Researcher: The surface this binder covers is a set of strands and neighbouring loops on acetyl-CoA carboxylase from the Terrabacteria group, possibly a single domain of the enzyme.

The target sequence is: MNSDIEIIKGRLTRLFKRRPKTRYWLMLTNDTYDQTYNLFFYSQRANERLQSVPLHKLAHYDLADLEKLLKALRQDIKLTIEFVGFTGERWPASQKLIQRKRVPLE

The starting design, a 75-residue minibinder, is: MKIFYFKAKNGTEPFVALGDDSFLLFDEDGNILEEVIFEDMTEEEILDLARFMIRQHYAGNPKVEVELLSTEVVN

Modelled complex:
Amino acid sequence: MNSDIEIIKGRLTRLFKRRPKTRYWLMLTNDTYDQTYNLFFYSQRANERLQSVPLHKLAHYDLADLEKLLKALRQDIKLTIEFVGFTGERWPASQKLIQRKRVPLE
Amino acid sequence: MKIFYFKAKNGTEPFVALGDDSFLLFDEDGNILEEVIFEDMTEEEILDLARFMIRQHYAGNPKVEVELLSTEVVN
Repeated sequence: MNSDIEIIKGRLTRLFKRRPKTRYWLMLTNDTYDQTYNLFFYSQRANERLQSVPLHKLAHYDLADLEKLLKALRQDIKLTIEFVGFTGERWPASQKLIQRKRVPLE
Repeated sequence: MKIFYFKAKNGTEPFVALGDDSFLLFDEDGNILEEVIFEDMTEEEILDLARFMIRQHYAGNPKVEVELLSTEVVN
């Protein structure tokens, strides 16, 4: 069964290579222009440039489905997930704010 | 190598330098914002990703239109 969770976990297993002094996290973006949710794998070694790898475009553009997906994903994936494009939005079930604070570009 | 020049809605002109398996995203002053690593993507898909990353960096909102202005080939 090909599912978003199986694809994400498989790609992370291939990409996650422990490197010294390197921070890893995920970014989940809401691209309202293309109407997609996209997951990116981010890494940054100290004093080096920010790197990202597009992991997966989710099958469904629905916030309730996304909340369920992330709850399931969190059971196996402990990386921090940053959210972009969800300003002011809340998770349908938990009612918590999705995105903490937008970082402005200077 | 190809360089794609864009116009963001806020008036800035970021650009992307395309490599074999990654692209570097630059602000209009030539500072590197990030490196995006990809596999098995067409140029059209890469341009769509670049526009998305620019929307993310410059507008803070993916809804903002980003226009491809020109392409330059550099050896």

Modeller: The structures and binding effects are all computed, and only experiments could confirm them. Each candidate is compared with the working design, meaning the best one so far.

Researcher: Take L to W at position 24, in the binder's third strand, with E to M at loop position 65. L24 rests against target R49, while E65 touches and hydrogen-bonds to target Y33.

Modeller: The pair is predicted to diminish binding sharply. No reliable placement on the target emerges, so there are no new contacts to show which replacement is responsible.

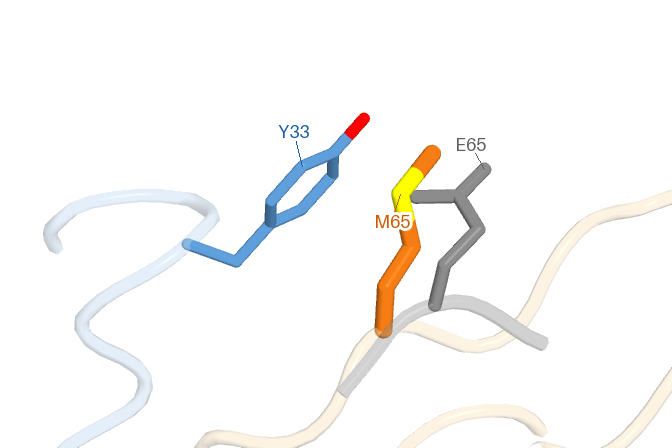
E to M at position 65 beside target Y33, with the old side chain gray, the new one orange and the target blue. These views use one predicted model apiece and draw its polar contacts as dashes; only those that persist from model to model count as bonds in the text.

Researcher: What about L to Y at position 24 alone, again changing the contact with target R49?

Modeller: That is expected to hurt, and the bound arrangement is uncertain. Both aromatic replacements appear in poorer candidates, suggesting that a ring fits here less well than leucine.

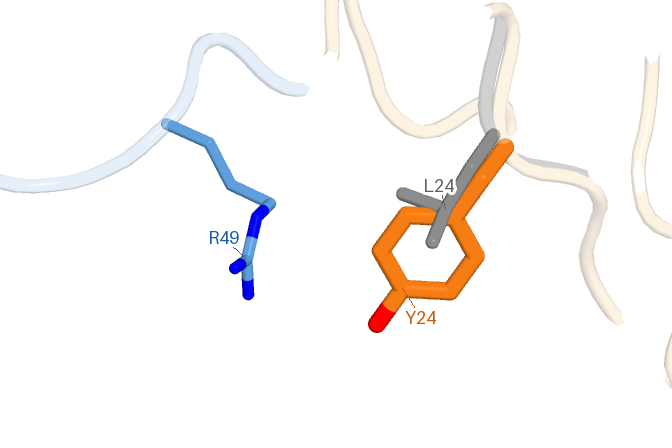
L to Y at position 24, with target R49.

Researcher: Binder E39, in a loop, only grazes target R14. What does E to D at position 39 do?

Modeller: Predicted binding is about unchanged, so the starting design stays. The shorter aspartate has no steady target contact, and the original one probably contributes little.

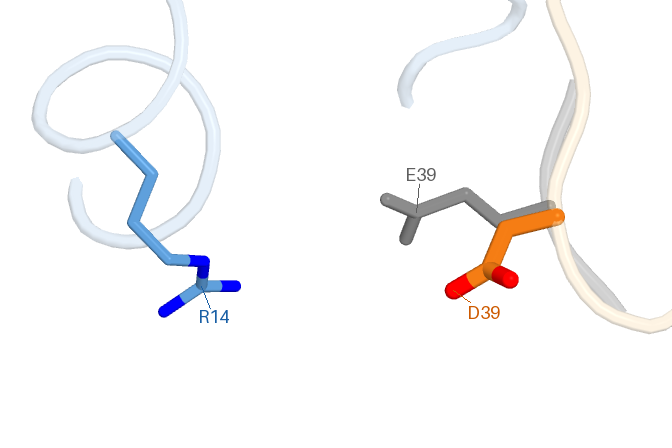
E to D at position 39, with target R14.

Researcher: In the binder's fourth strand, E34 hydrogen-bonds to target Y42 and S52 and lies against Y42 and L50. How does E to H at position 34 fare?

Modeller: It is predicted to diminish binding, leaving no dependable model of the complex. A histidine ring may be unable to reproduce the hydrogen bonds of a flexible carboxylate.

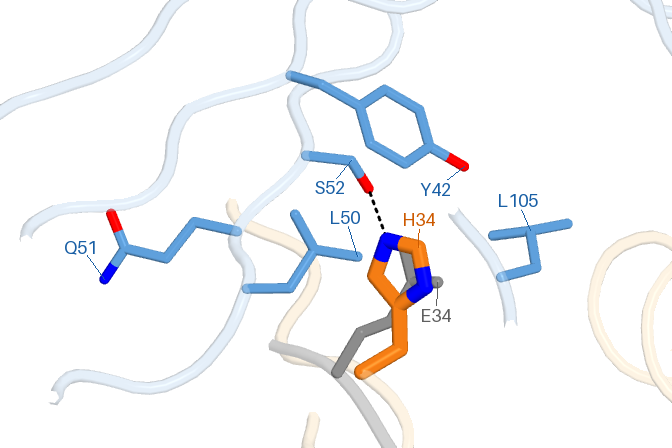
E to H at position 34, with target Y42, L50, Q51, S52 and L105.

Researcher: On the same strand, V36 lightly touches target S52 and P54. And V to R at position 36?

Modeller: This is expected to hurt badly, and the binder has no clear placement. Valine favors strands, and a long, charged side chain may disturb this one despite the sparse original contact.

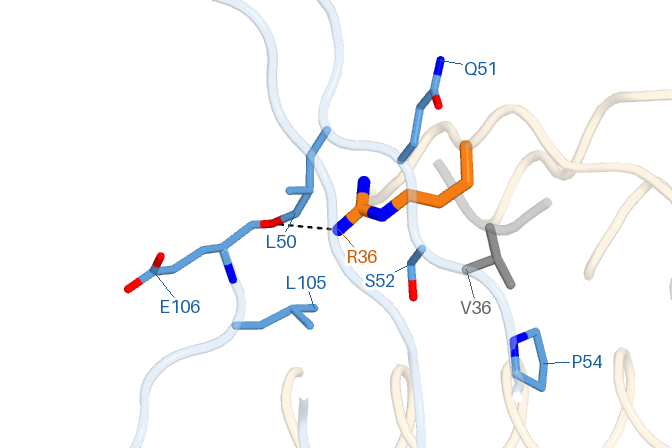
V to R at position 36, with target residues including S52, P54 and L105.

Researcher: In the binder's first helix, F52 sits against target T29, D31 and F40. What follows from F to L at position 52?

Modeller: It is predicted to boost binding greatly and enters the working design. L52 keeps target D31 and F40 and touches N38 in place of T29. Leucine probably fits this partly polar patch better while still offering F40 a hydrophobic partner.

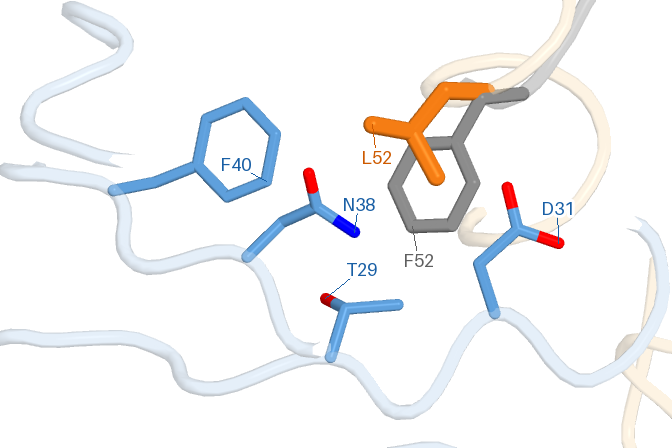
F to L at position 52, with target T29, D31, N38 and F40.

Researcher: Suppose that leucine changes, L to A at position 52, along with I to L at position 37. I37, in the fourth strand, touches target Q51 and V53 and pairs with the S52 backbone.

Modeller: Together they are expected to hurt. L37 keeps the backbone pairing and target V53 but loses Q51, and A52 only brushes target D31. Binder E65 gains a hydrogen bond to target Y33, but the lost packing probably outweighs it.

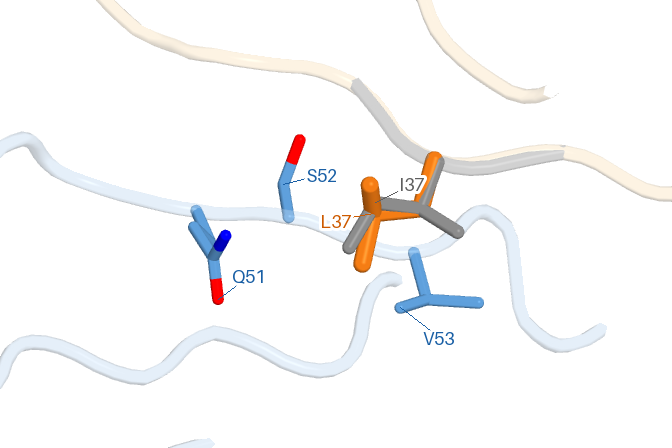
I to L at position 37, with target Q51, S52 and V53.

Researcher: How about E to S at position 35 with P to Y at position 62? Strand residue E35 pairs with the backbone of target L50 and S52 and hydrogen-bonds to Q51. Loop residue P62 now just skims target T32 and Y33.

Modeller: This candidate is predicted to diminish binding. S35 keeps the pairing and touches target R49 but loses the Q51 bond. Y62 meets target N30, D31, V84 and G85 and bonds to the Y33 backbone. The loss at Q51 may matter, though neither replacement is isolated.

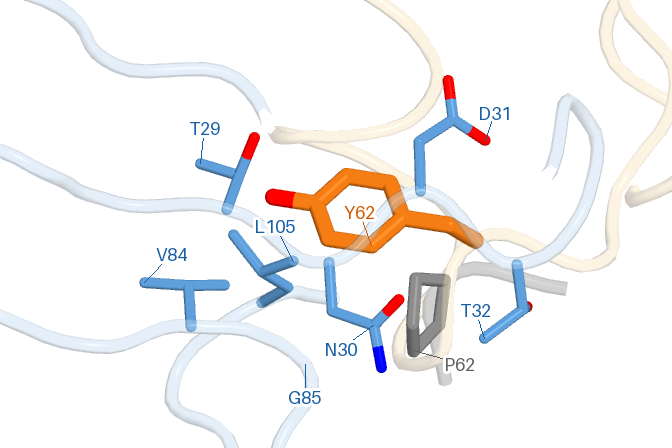
P to Y at position 62, with target residues including N30, D31, V84 and G85.

Researcher: Consider P to M at position 62 with M to K at position 53, where the helix methionine leans on target F40.

Modeller: These are expected to help, and both join the working design. K53 retains target F40 and adds hydrogen bonds to Y42 and S52. M62 contacts target T29 and D31, and binder E35 reaches target R49. Lysine plausibly suits its site by combining a hydrocarbon stem with a polar tip, but the credit cannot be divided.

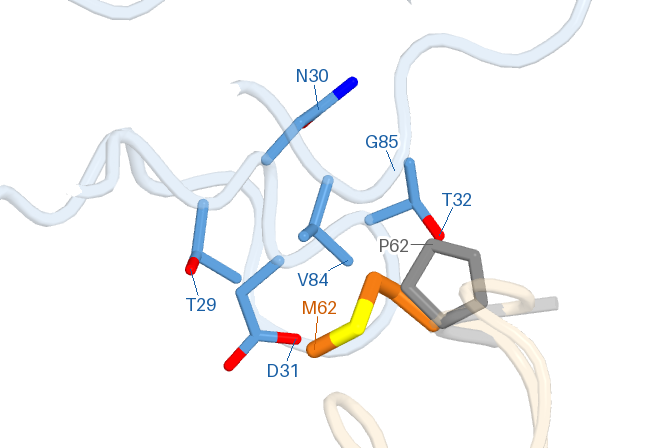
P to M at position 62, with target residues including T29, D31 and T32.

Researcher: With K53 making those bonds and V36 still grazing target S52 and P54, what about K to W at position 53 plus V to S at position 36?

Modeller: The combination is predicted to diminish binding severely, and no trustworthy complex results. Tryptophan may crowd the site, serine may weaken the strand, or both.

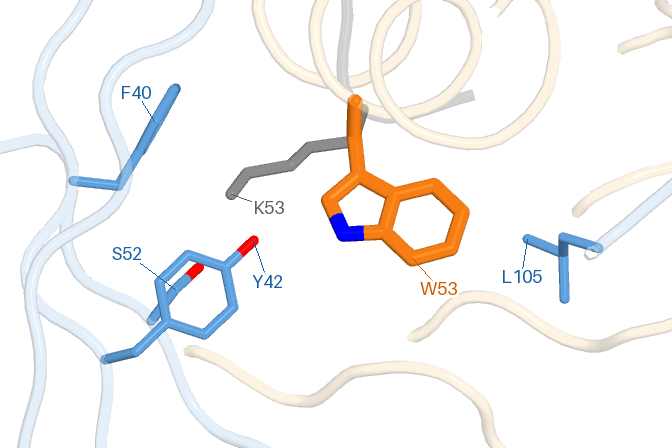
K to W at position 53, laid onto the earlier design's pose, with target F40, Y42, S52 and L105.

Researcher: And K to F at position 53, paired with L to D at position 24, the leucine against target R49?

Modeller: That is expected to hurt a great deal. D24 forms a salt bridge with target R49, and F53 touches target F40 and S52. However, lysine's hydrogen bonds disappear, and binder Q56 loses its contact with target M27 and its bonds to T29 and Y42. Disruption of this polar network is a plausible cause.

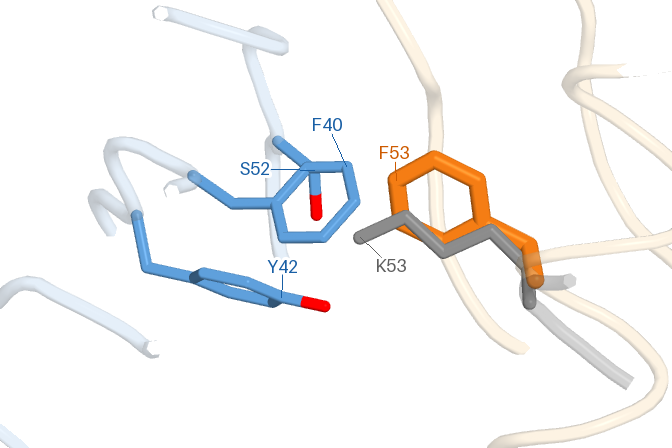
K to F at position 53, with target F40, Y42 and S52.

Researcher: Binder E34 and K53 both hydrogen-bond to target Y42 and S52. What happens with E to Q at position 34 and K to H at position 53?

Modeller: They are predicted to diminish binding. Q34 still touches target L50, H53 still touches target F40, and both bond to S52, but neither bonds to Y42, which may explain the decline. Binder Q56 also loses target M27, while binder I37 shifts from target Q51 to V53.

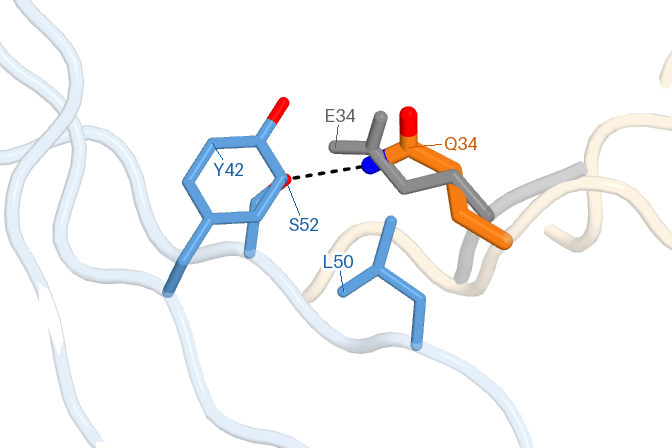
E to Q at position 34, with target Y42, L50 and S52.

Researcher: In the working design, L52 lies against target N38 and F40. What of L to P at position 52?

Modeller: Proline is expected to hurt. It makes only faint contact with target D31 and D34, and binder Q56 loses its bond to target T29. It probably fills the site poorly and may distort the helix, since it lacks a backbone amide hydrogen.

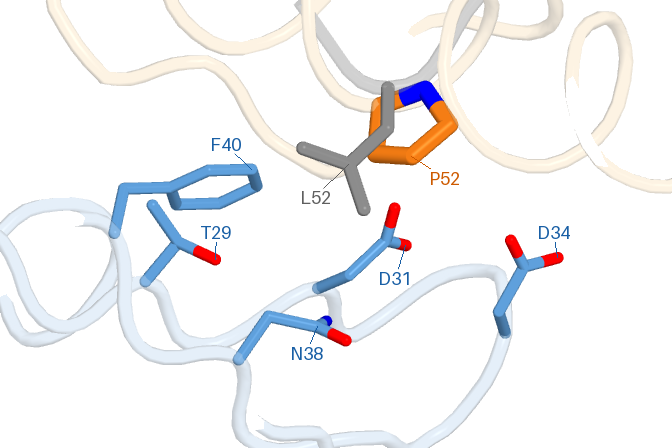
L to P at position 52, with target T29, D31, D34, N38 and F40.

Researcher: Binder loop residues E13 and V64 have no steady target contact. How do E to K at position 13 and V to E at position 64 fare?

Modeller: The pair is predicted to boost binding, and both are carried forward. K13 has no steady contact either, and E64 scarcely reaches target Y33. Elsewhere, hydrogen bonds involving the backbone appear from binder Q56, H57 and M62 to target R102, L105 and T32, respectively. The effect may be indirect, as the replaced residues' own contacts do not explain it.

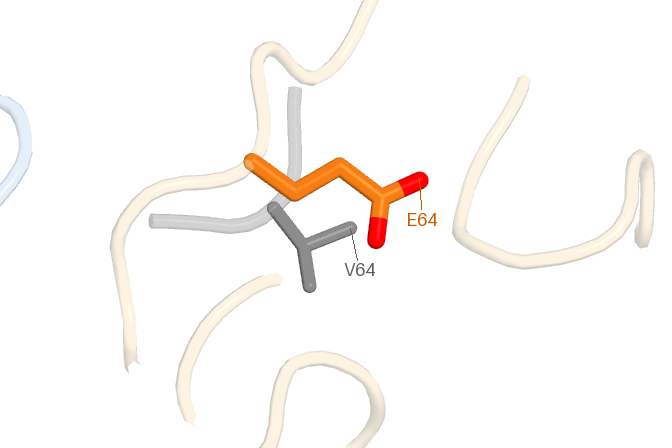
V to E at position 64, with no target residue close enough to be drawn.

Researcher: Take I to K at position 37 with L to F at position 49. I37 touches target Q51 and pairs with S52, and L49, in the helix, rests on target F40.

Modeller: This is expected to hurt considerably. K37 keeps only the backbone pairing. F49 touches target F40 and P54, and binder V36 and M41 also gain P54. Yet binder K53 loses its bond to target S52, and Q56 its bonds to target T29 and R102. The added packing may come at the cost of the helix's alignment.

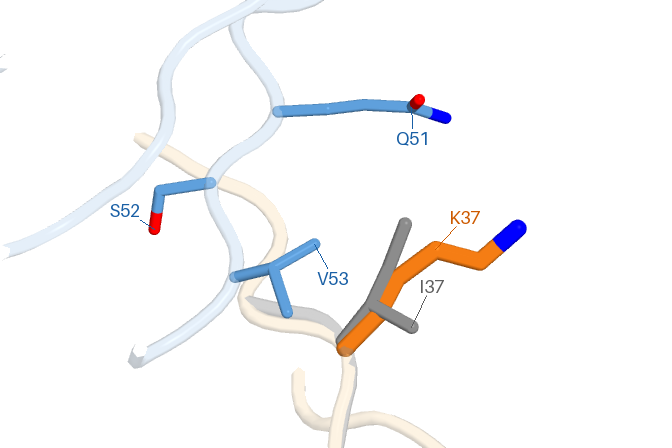
I to K at position 37, with target Q51, S52 and V53.

Researcher: What about I to A at position 37, with A to I at position 59, a loop residue that brushes target P104?

Modeller: Those replacements are predicted to diminish binding. A37 keeps the pairing and touches target V53 instead of Q51, while I59 only skims target R102 and P104. Binder E35, H57 and K63 lose packing against target Q51, L105 and T32, respectively, suggesting a looser interface.

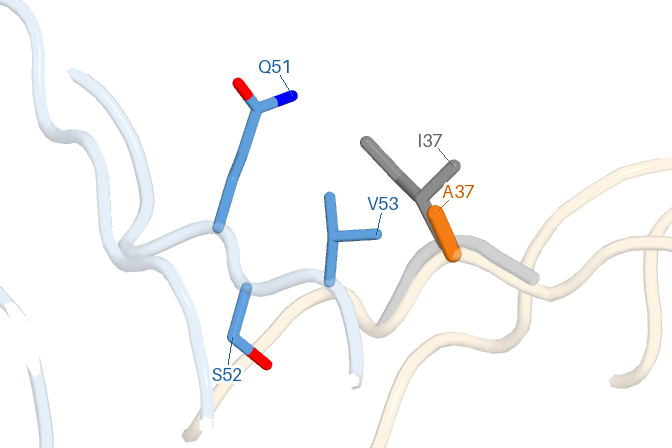
I to A at position 37, with target Q51, S52 and V53.

Researcher: In the binder's loops, T12 grazes target E106, while M62 touches target D31 and makes backbone hydrogen bonds with T32 and Y33. And T to N at position 12 with M to Y at position 62?

Modeller: They are expected to make little difference, so the working design stands. N12 has no steady contact, and Y62 lies against target Y33. Among other shifts, binder E65 gains a backbone bond to Y33, while Q56 loses its bonds to target T29 and R102. Gains and losses may cancel.

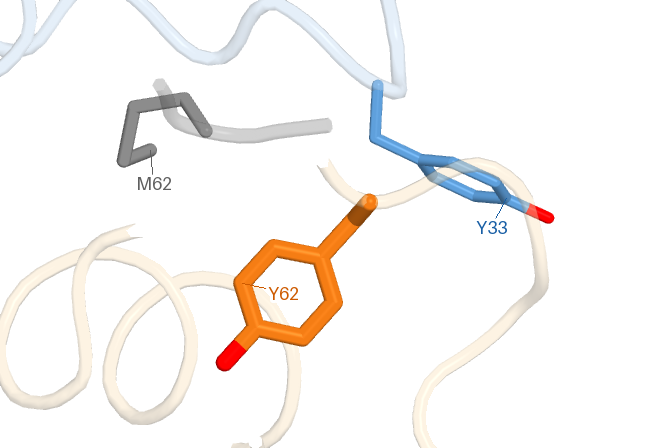
M to Y at position 62, with the old binder laid onto the new pose beside target Y33.

Researcher: How about V to M at position 36 with E to I at position 65? V36 has its light contact with target S52 and P54, and E65 rests on target Y33.

Modeller: This candidate is predicted to diminish binding. M36 reaches target F40 and P54, I65 keeps Y33, and binder E34 gains packing against target S52. However, binder K53 loses its bond to S52, and E35 its packing against target Q51. Methionine may crowd the lysine, though position 65 could also contribute.

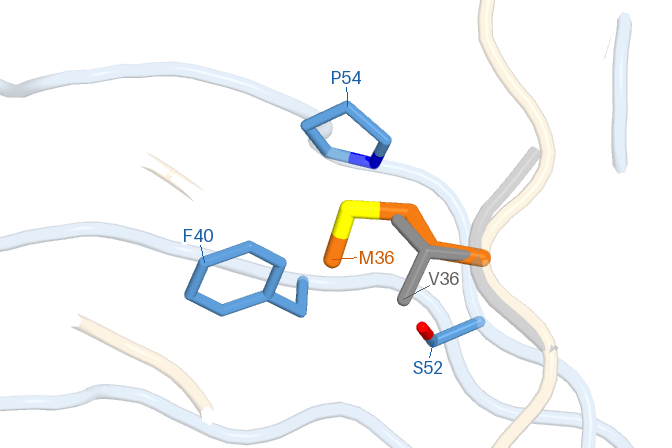
V to M at position 36, with target F40, S52 and P54.

Researcher: Which design is best overall?

Modeller: It carries E to K at position 13, F to L at position 52, M to K at position 53, P to M at position 62 and V to E at position 64. Together these are predicted to boost binding greatly over the start, with a confidently modelled interface.

Its sequence is: MKIFYFKAKNGTKPFVALGDDSFLLFDEDGNILEEVIFEDMTEEEILDLARLKIRQHYAGNMKEEVELLSTEVVN

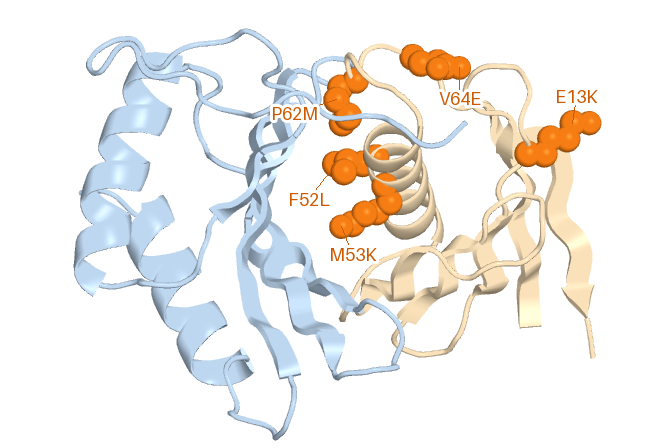
The whole final complex, with the target pale blue, the binder pale orange and the side chains that differ from the start as orange spheres.

Researcher: So what does this target want from a binder?

Modeller: The predictions favor a strand that pairs with target L50 and S52 through the backbone of binder positions 35 and 37. Along it, they favor glutamate at 34 for bonding to target Y42 and S52, and compact valine at 36. E35 and branched I37 appear to suit target Q51, though they change only alongside other positions.

On the helix, the clearest preference is a medium-sized aliphatic residue, leucine, at 52 against target N38 and F40. Binder L49 and K53 also cover F40, K53 and Q56 supply hydrogen bonds around target Y42, and R55 forms salt bridges with target D31 and D34. Support for K53, M62, K13 and E64 comes only from paired replacements.

The predictions disfavor aromatics at binder position 24, histidine at 34, arginine at 36 and proline at 52, and, less certainly, alanine at 52 and rings at 53. They favor preserving the hydrogen bonds around target Y42 and S52 over adding packing at their expense.